Side-chain replacements in a minibinder against a bacterial DUF3343 protein

The target is a bacterial DUF3343 domain-containing protein, or possibly one domain of it. The binder is a 92-residue minibinder.

Target sequence: MKEYLFLFHSTVGVIQTRKALQAAGMTFRVSDIPRDLRGGCGLCIWLTCPPGEEIQWVIPGHTESVYCQQDGGWRCIAHYGISPR

Starting binder: SKRVTLREARKFLEKNLGDEHRGMIAKLAKILEKFGKKEFSKEDAYNATLDLIDDQLTYAAKHAGPHAPEARQRVLDLGEAILAAIKALFAQ

The predicted pose of the binder on its target:
Amino acid sequence: MKEYLFLFHSTVGVIQTRKALQAAGMTFRVSDIPRDLRGGCGLCIWLTCPPGEEIQWVIPGHTESVYCQQDGGWRCIAHYGISPR
Amino acid sequence: SKRVTLREARKFLEKNLGDEHRGMIAKLAKILEKFGKKEFSKEDAYNATLDLIDDQLTYAAKHAGPHAPEARQRVLDLGEAILAAIKALFAQ
Repeated sequence: MKEYLFLFHSTVGVIQTRKALQAAGMTFRVSDIPRDLRGGCGLCIWLTCPPGEEIQWVIPGHTESVYCQQDGGWRCIAHYGISPR
Repeated sequence: SKRVTLREARKFLEKNLGDEHRGMIAKLAKILEKFGKKEFSKEDAYNATLDLIDDQLTYAAKHAGPHAPEARQRVLDLGEAILAAIKALFAQ
């Protein structure tokens, strides 16, 4: 199990992703973005899952980036630019 | 931090969301009052708020018929406005 941090372009992404995670019974929490990270939306989701399972929760157009906590910091493992819906 | 009363929370929400959402504002004001009483953390308030938005998404899916996509989008837009208002309150 590893912890992943999801950032979003907008709050819509938070709402949609949280709803999907709840429906699947995943372990997650919602918080303000850590001060040393930057994102378009000020809320983030912390997801706990086996490595490799995190990518399925990306929503094109809403998920901005995914980080893994590593070496006392954050490693960006995926970044998605703003795209049309 | 400053204690948020039910009256103050209601007035703040009406200013930021308008008065057309009175039922939702009443529920949100109670969430903010619990935050002000330290019964809720920020995370508790965010989760309770998102639960209310999820309830509205469920209602729209069950009751909008052929207009469900438009009703869903209106709930998502409202949800964004609600969360922005709550975050602004927490920044004070």

The site on the target combines helical residues (Thr11, Val12, Val14, Ile15, Arg18, Lys19), strand residues (Arg29, Val30, Asp32, Leu43) and loop residues Gly40 and Cys41. The binder faces it with helix 3, which includes positions 42 to 58, and helix 4, which includes 76 to 87.

All structures and outcomes here come from computational prediction, and none is measured. Each candidate is built on the best design so far, called the baseline. Target residues are labelled as such, and all others belong to the binder.

1. Y46G removes a tyrosine that hydrogen-bonds to target Asp32 and rests against target Leu43. The prediction is a regression from the baseline. Glycine hardly reaches that leucine, and new contacts from Leu50 to target Leu43 and Glu80 to target Thr11 apparently cannot make up for the missing side chain.

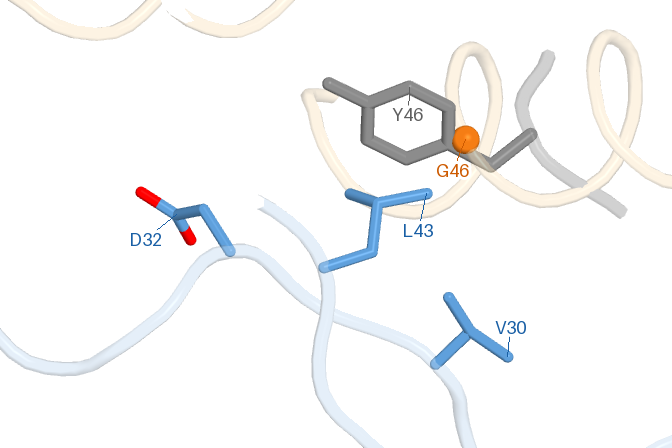
Y46G beside target Val30, Asp32 and Leu43, with the old side chain gray, the new one orange and target residues blue. In every panel, a dashed line is a polar contact in that particular model; some don't hold up in repeat predictions, and the text doesn't count them.

2. E43K reverses the charge of a glutamate lying against target Val30. This variant is predicted to bind less tightly than the baseline. The lysine only grazes target Arg29 and Val30, and Lys87 loses contact with target Gly42. Lost packing and repulsion from the arginine are both plausible causes.

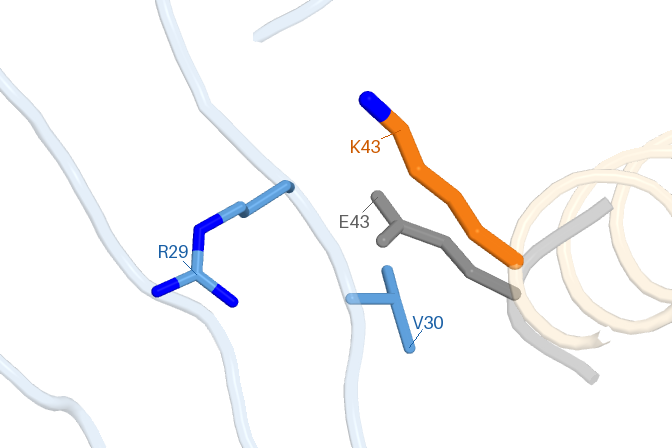
E43K with target Arg29 and Val30.

3. L50V shortens a leucine that touches target Arg18 and Val30. In predicted binding, this makes the candidate far inferior to the baseline. No reliable bound arrangement emerges, which suggests that this interface depends on leucine's reach.

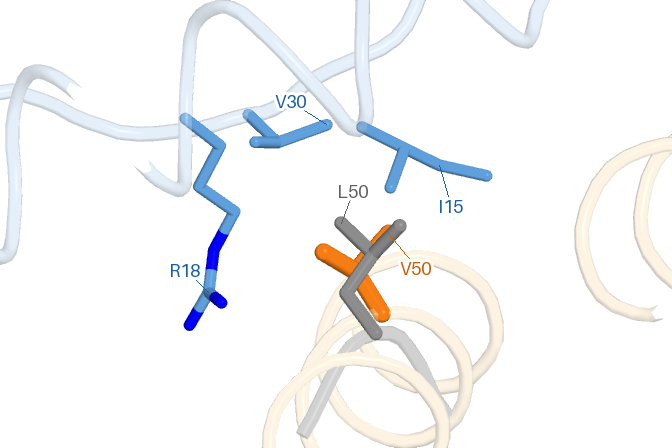
L50V with target Ile15, Arg18 and Val30.

4. N47E replaces an asparagine that hydrogen-bonds to target Arg18 through both backbone and side chain. Binding is expected to stay about level with the baseline. Glutamate keeps the backbone bond, forms a salt bridge with that arginine, and touches target Val30 while hydrogen-bonding to its backbone. The cost of partly burying a charge may offset these additions, and Asn47 stays.

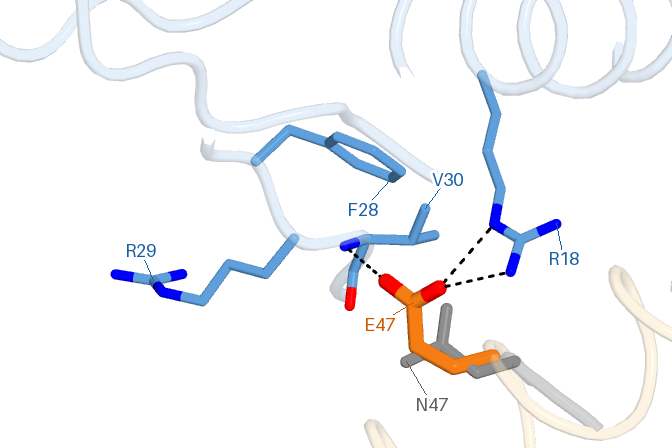
N47E with target Arg18, Phe28, Arg29 and Val30.

5. Y46D and E80D together replace the tyrosine contacting target Asp32 and Leu43 and a glutamate resting on target Thr11. Modelled binding moves upward, and both replacements enter the baseline. Asp80 hydrogen-bonds to target Thr11, while Asp46 still touches target Leu43 but sits near the like charge of target Asp32. Leu50 gains target Leu43 and Asp54 gains target Ile15, though Lys87 loses target Gly42. Shorter side chains may let the helices settle closer, but neither replacement can be credited alone.

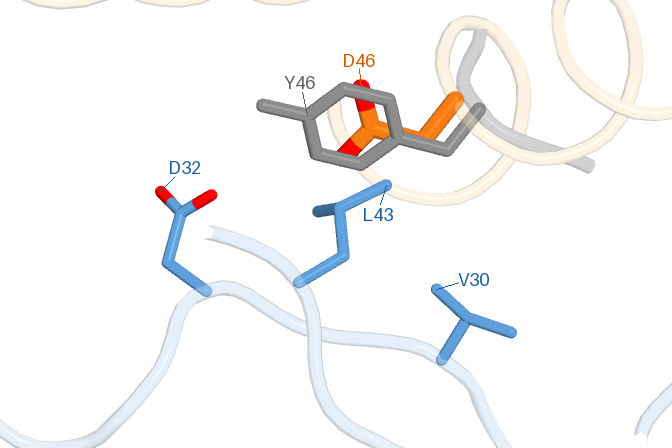
Y46D with target Val30, Asp32 and Leu43.

6. D46E lengthens the aspartate beside target Leu43 and Asp32. The computed result is a step back from the baseline. The contacts are unchanged, so they do not explain the loss.

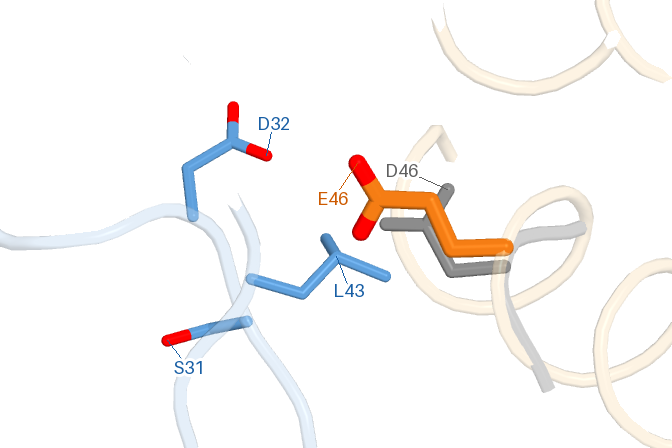
D46E with target Ser31, Asp32 and Leu43.

7. L50H replaces the leucine now nestled among target Val14, Ile15, Arg18, Val30 and Leu43. This candidate is expected to bind far less tightly than the baseline. The model cannot place the binder with confidence. A polar, rigid ring probably suits this largely greasy patch poorly.

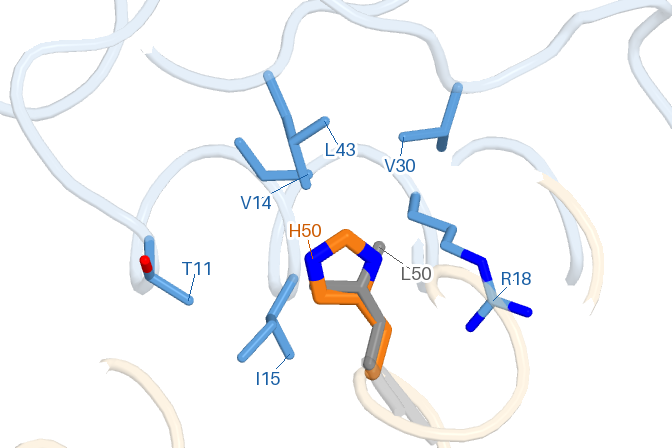
L50H amid target Val14, Ile15, Arg18, Val30 and Leu43.

8. L50V returns on the current baseline, where the leucine spans the target's helix and strands. As modelled, it leaves the binder far inferior. Valine touches only target Arg18, so it seems too short to reach the surrounding hydrophobic residues.

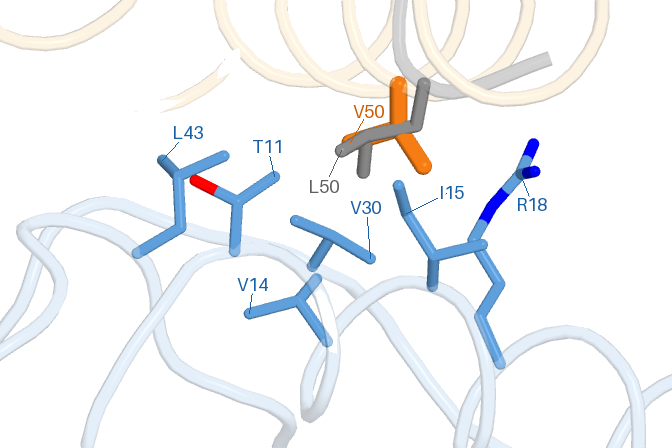
L50V amid target Val14, Ile15, Arg18, Val30 and Leu43.

9. L50S and D54Y change that same leucine and an aspartate that touches target Ile15 and forms a salt bridge with target Lys19. Binding is expected to stay roughly level, and neither replacement is kept. Ser50 contacts and hydrogen-bonds to target Arg18, while Tyr54 lies against target Ile15 and Lys19. The new bond and aromatic packing may compensate for the leucine, although their effects cannot be separated.

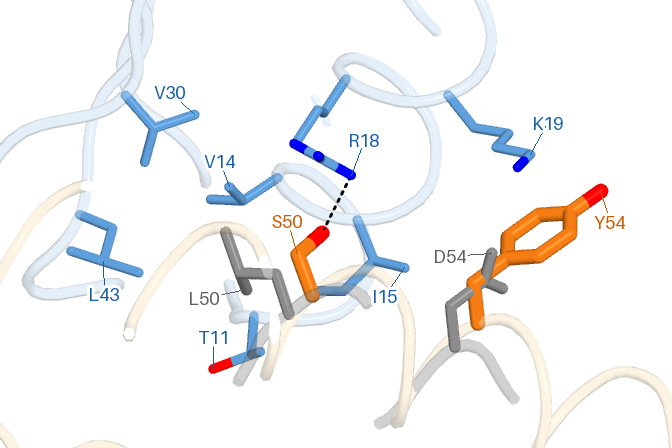
L50S and D54Y with target Ile15, Arg18, Lys19 and neighbouring residues.

10. D80S shortens the aspartate hydrogen-bonded to target Thr11. Per the model, binding moves downward from the baseline. Serine only brushes target Thr11 and Val12, while Leu50 loses target Leu43 and Asp54 loses target Ile15. The bond from helix 4 may therefore help seat helix 3 as well.

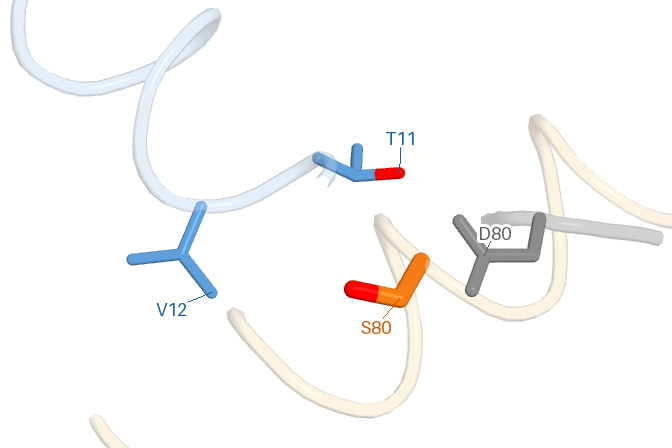
D80S with target Thr11 and Val12.

11. L83M replaces a leucine packed against target Thr11 and Leu43. The prediction puts this candidate behind the baseline. Methionine keeps both partners and Asp54 adds packing against target Lys19, so the contacts offer no clear cause. A more flexible side chain may cost more to hold in place.

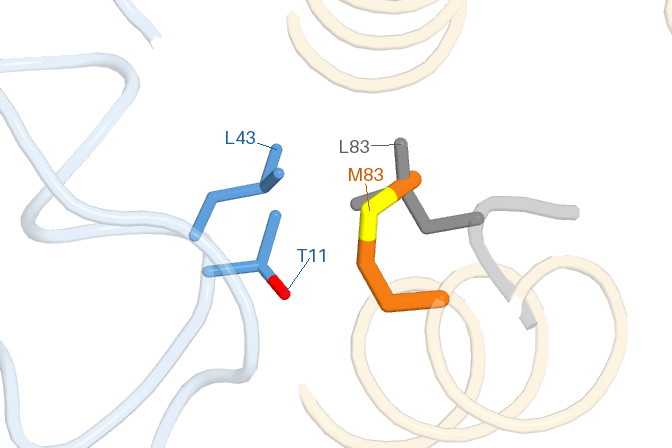
L83M with target Thr11 and Leu43.

12. L50Y puts an aromatic ring where leucine meets target Val14, Ile15, Arg18, Val30 and Leu43. The variant is predicted to bind much more weakly than the baseline. No dependable complex emerges, possibly because tyrosine is too bulky for the space.

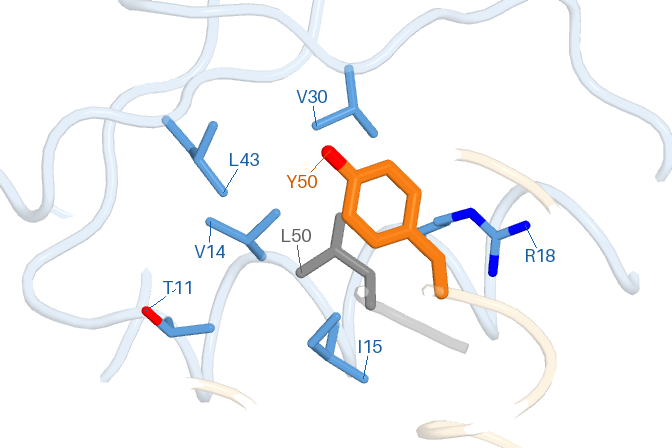
L50Y amid target Val14, Ile15, Arg18, Val30 and Leu43.

13. K42H replaces the lysine that forms a salt bridge with target Asp32. In terms of computed binding, the result is inferior to the baseline. Histidine scarcely contacts the aspartate and, being shorter and mostly uncharged, probably cannot sustain the ion pair.

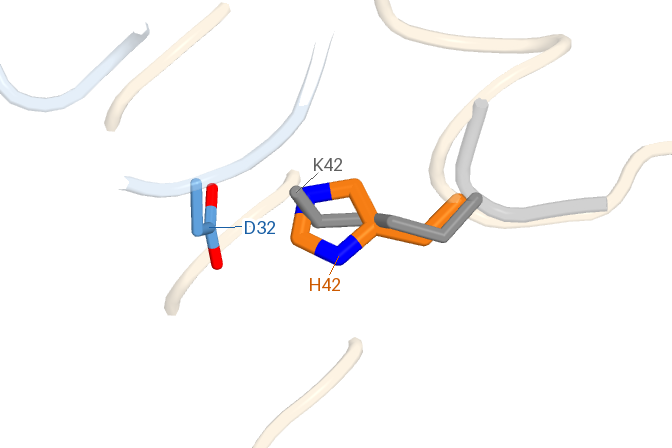
K42H with target Asp32.

14. D80N turns the aspartate bonded to target Thr11 into its neutral amide. Binding is expected to increase, and this candidate becomes the baseline. The hydrogen bond persists, so the contacts alone do not explain the gain. Asparagine may make it at a lower cost of shedding water.

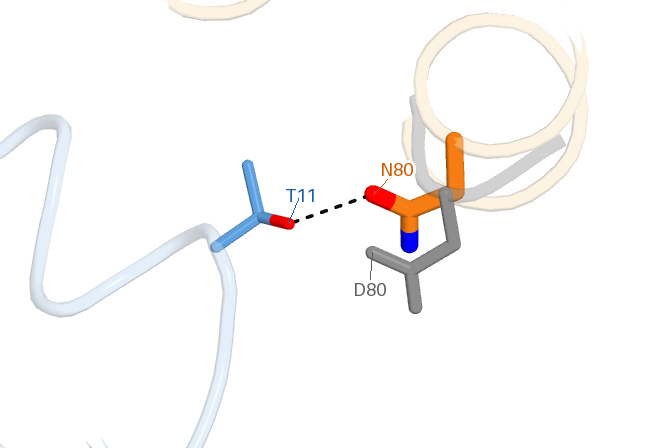
D80N with target Thr11.

15. L50M replaces a leucine that in this baseline touches target Val14, Ile15, Val30 and Leu43. Modelled binding moves downward. Methionine keeps most of these partners but trades target Val14 for target Arg18, against which Asn47 stops packing. Hydrophobic character seems to preserve much of the fit, with leucine's branched shape supplying the rest.

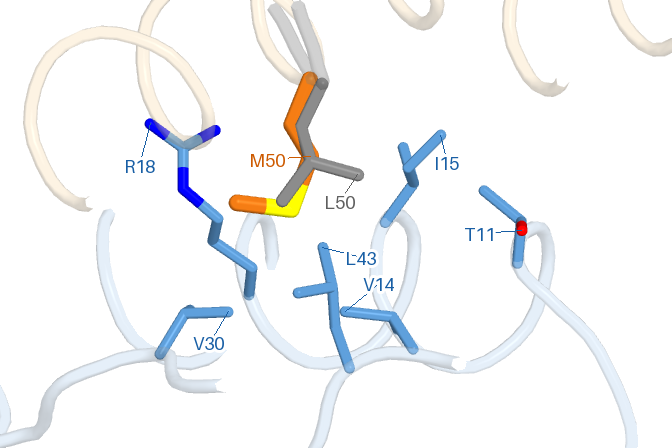
L50M amid target Val14, Ile15, Arg18, Val30 and Leu43.

16. L83V shortens the leucine now resting on target Leu43. The prediction is a large regression from the baseline. Valine touches target Thr11 and Leu43, and Asn80 gains a hydrogen bond to the backbone of target Thr11, so lost contacts are not the explanation. Valine's shorter reach or weaker preference for helices might disturb how helix 4 sits.

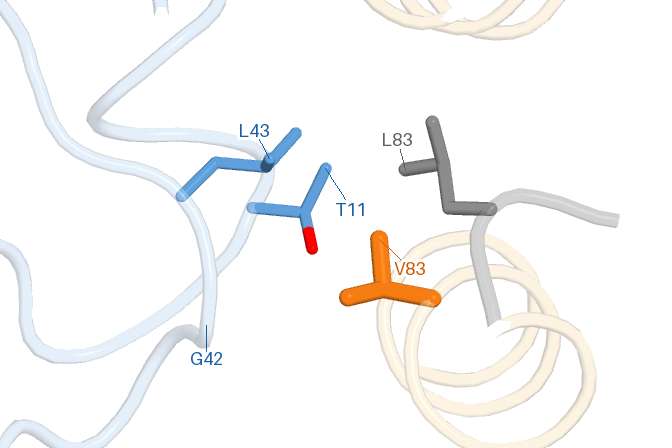
L83V with target Thr11, Gly42 and Leu43.

17. T58D replaces a threonine in marginal contact with target Lys19. This variant is predicted to bind more tightly than the baseline, and it is kept. Asp58 has no stable target contact, although Asn47 gains a backbone hydrogen bond to target Arg18. Longer-range attraction to target Arg18 and Lys19 is one possible reason.

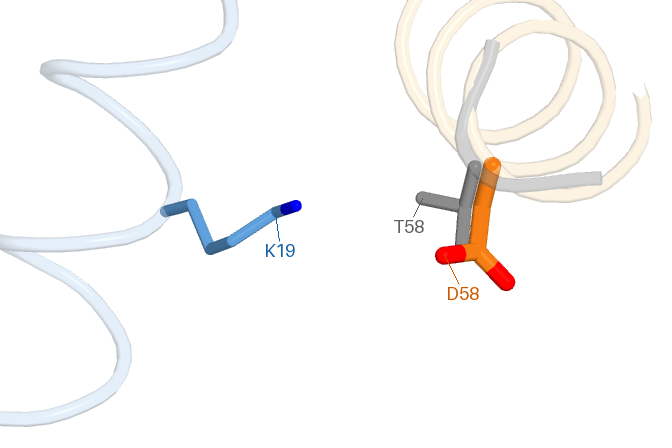
T58D with target Lys19.

The best design of the series is candidate 17, which differs from the start by Y46D, T58D and E80N. It is predicted to bind far better than the starting binder, with a confidently modelled interface.

Final binder: SKRVTLREARKFLEKNLGDEHRGMIAKLAKILEKFGKKEFSKEDADNATLDLIDDQLDYAAKHAGPHAPEARQRVLDLGNAILAAIKALFAQ

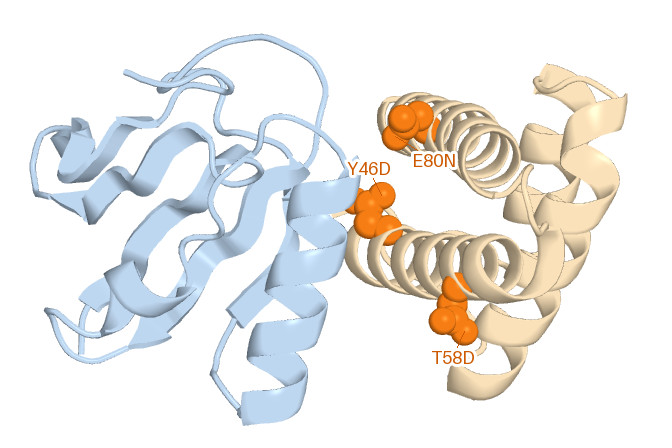
The final complex, with the target pale blue, the binder pale orange and side chains that differ from the start as orange spheres.

The predictions favor a hydrophobic centre built on two leucines: Leu50 among target Val14, Ile15, Arg18, Val30 and Leu43, and Leu83 against target Leu43. They argue against valine and methionine at both, and histidine or tyrosine at 50. Serine at 50 holds level in the company of Tyr54, but is untested alone. Ile53 and Leu76, never varied here, extend the packing to target Ile15 and Val12 respectively.

Around that centre, the favored design pairs charges: Lys42 with target Asp32, Asp51 with target Arg18, and Asp54 with target Lys19. Asn47 also holds target Arg18, and glutamate there brings no predicted gain. The model prefers asparagine at 80 for the bond to target Thr11, aspartate over glutamate at 46, and aspartate over threonine at 58. It disfavors histidine at 42, lysine at 43, and cutting back to glycine at 46 or serine at 80.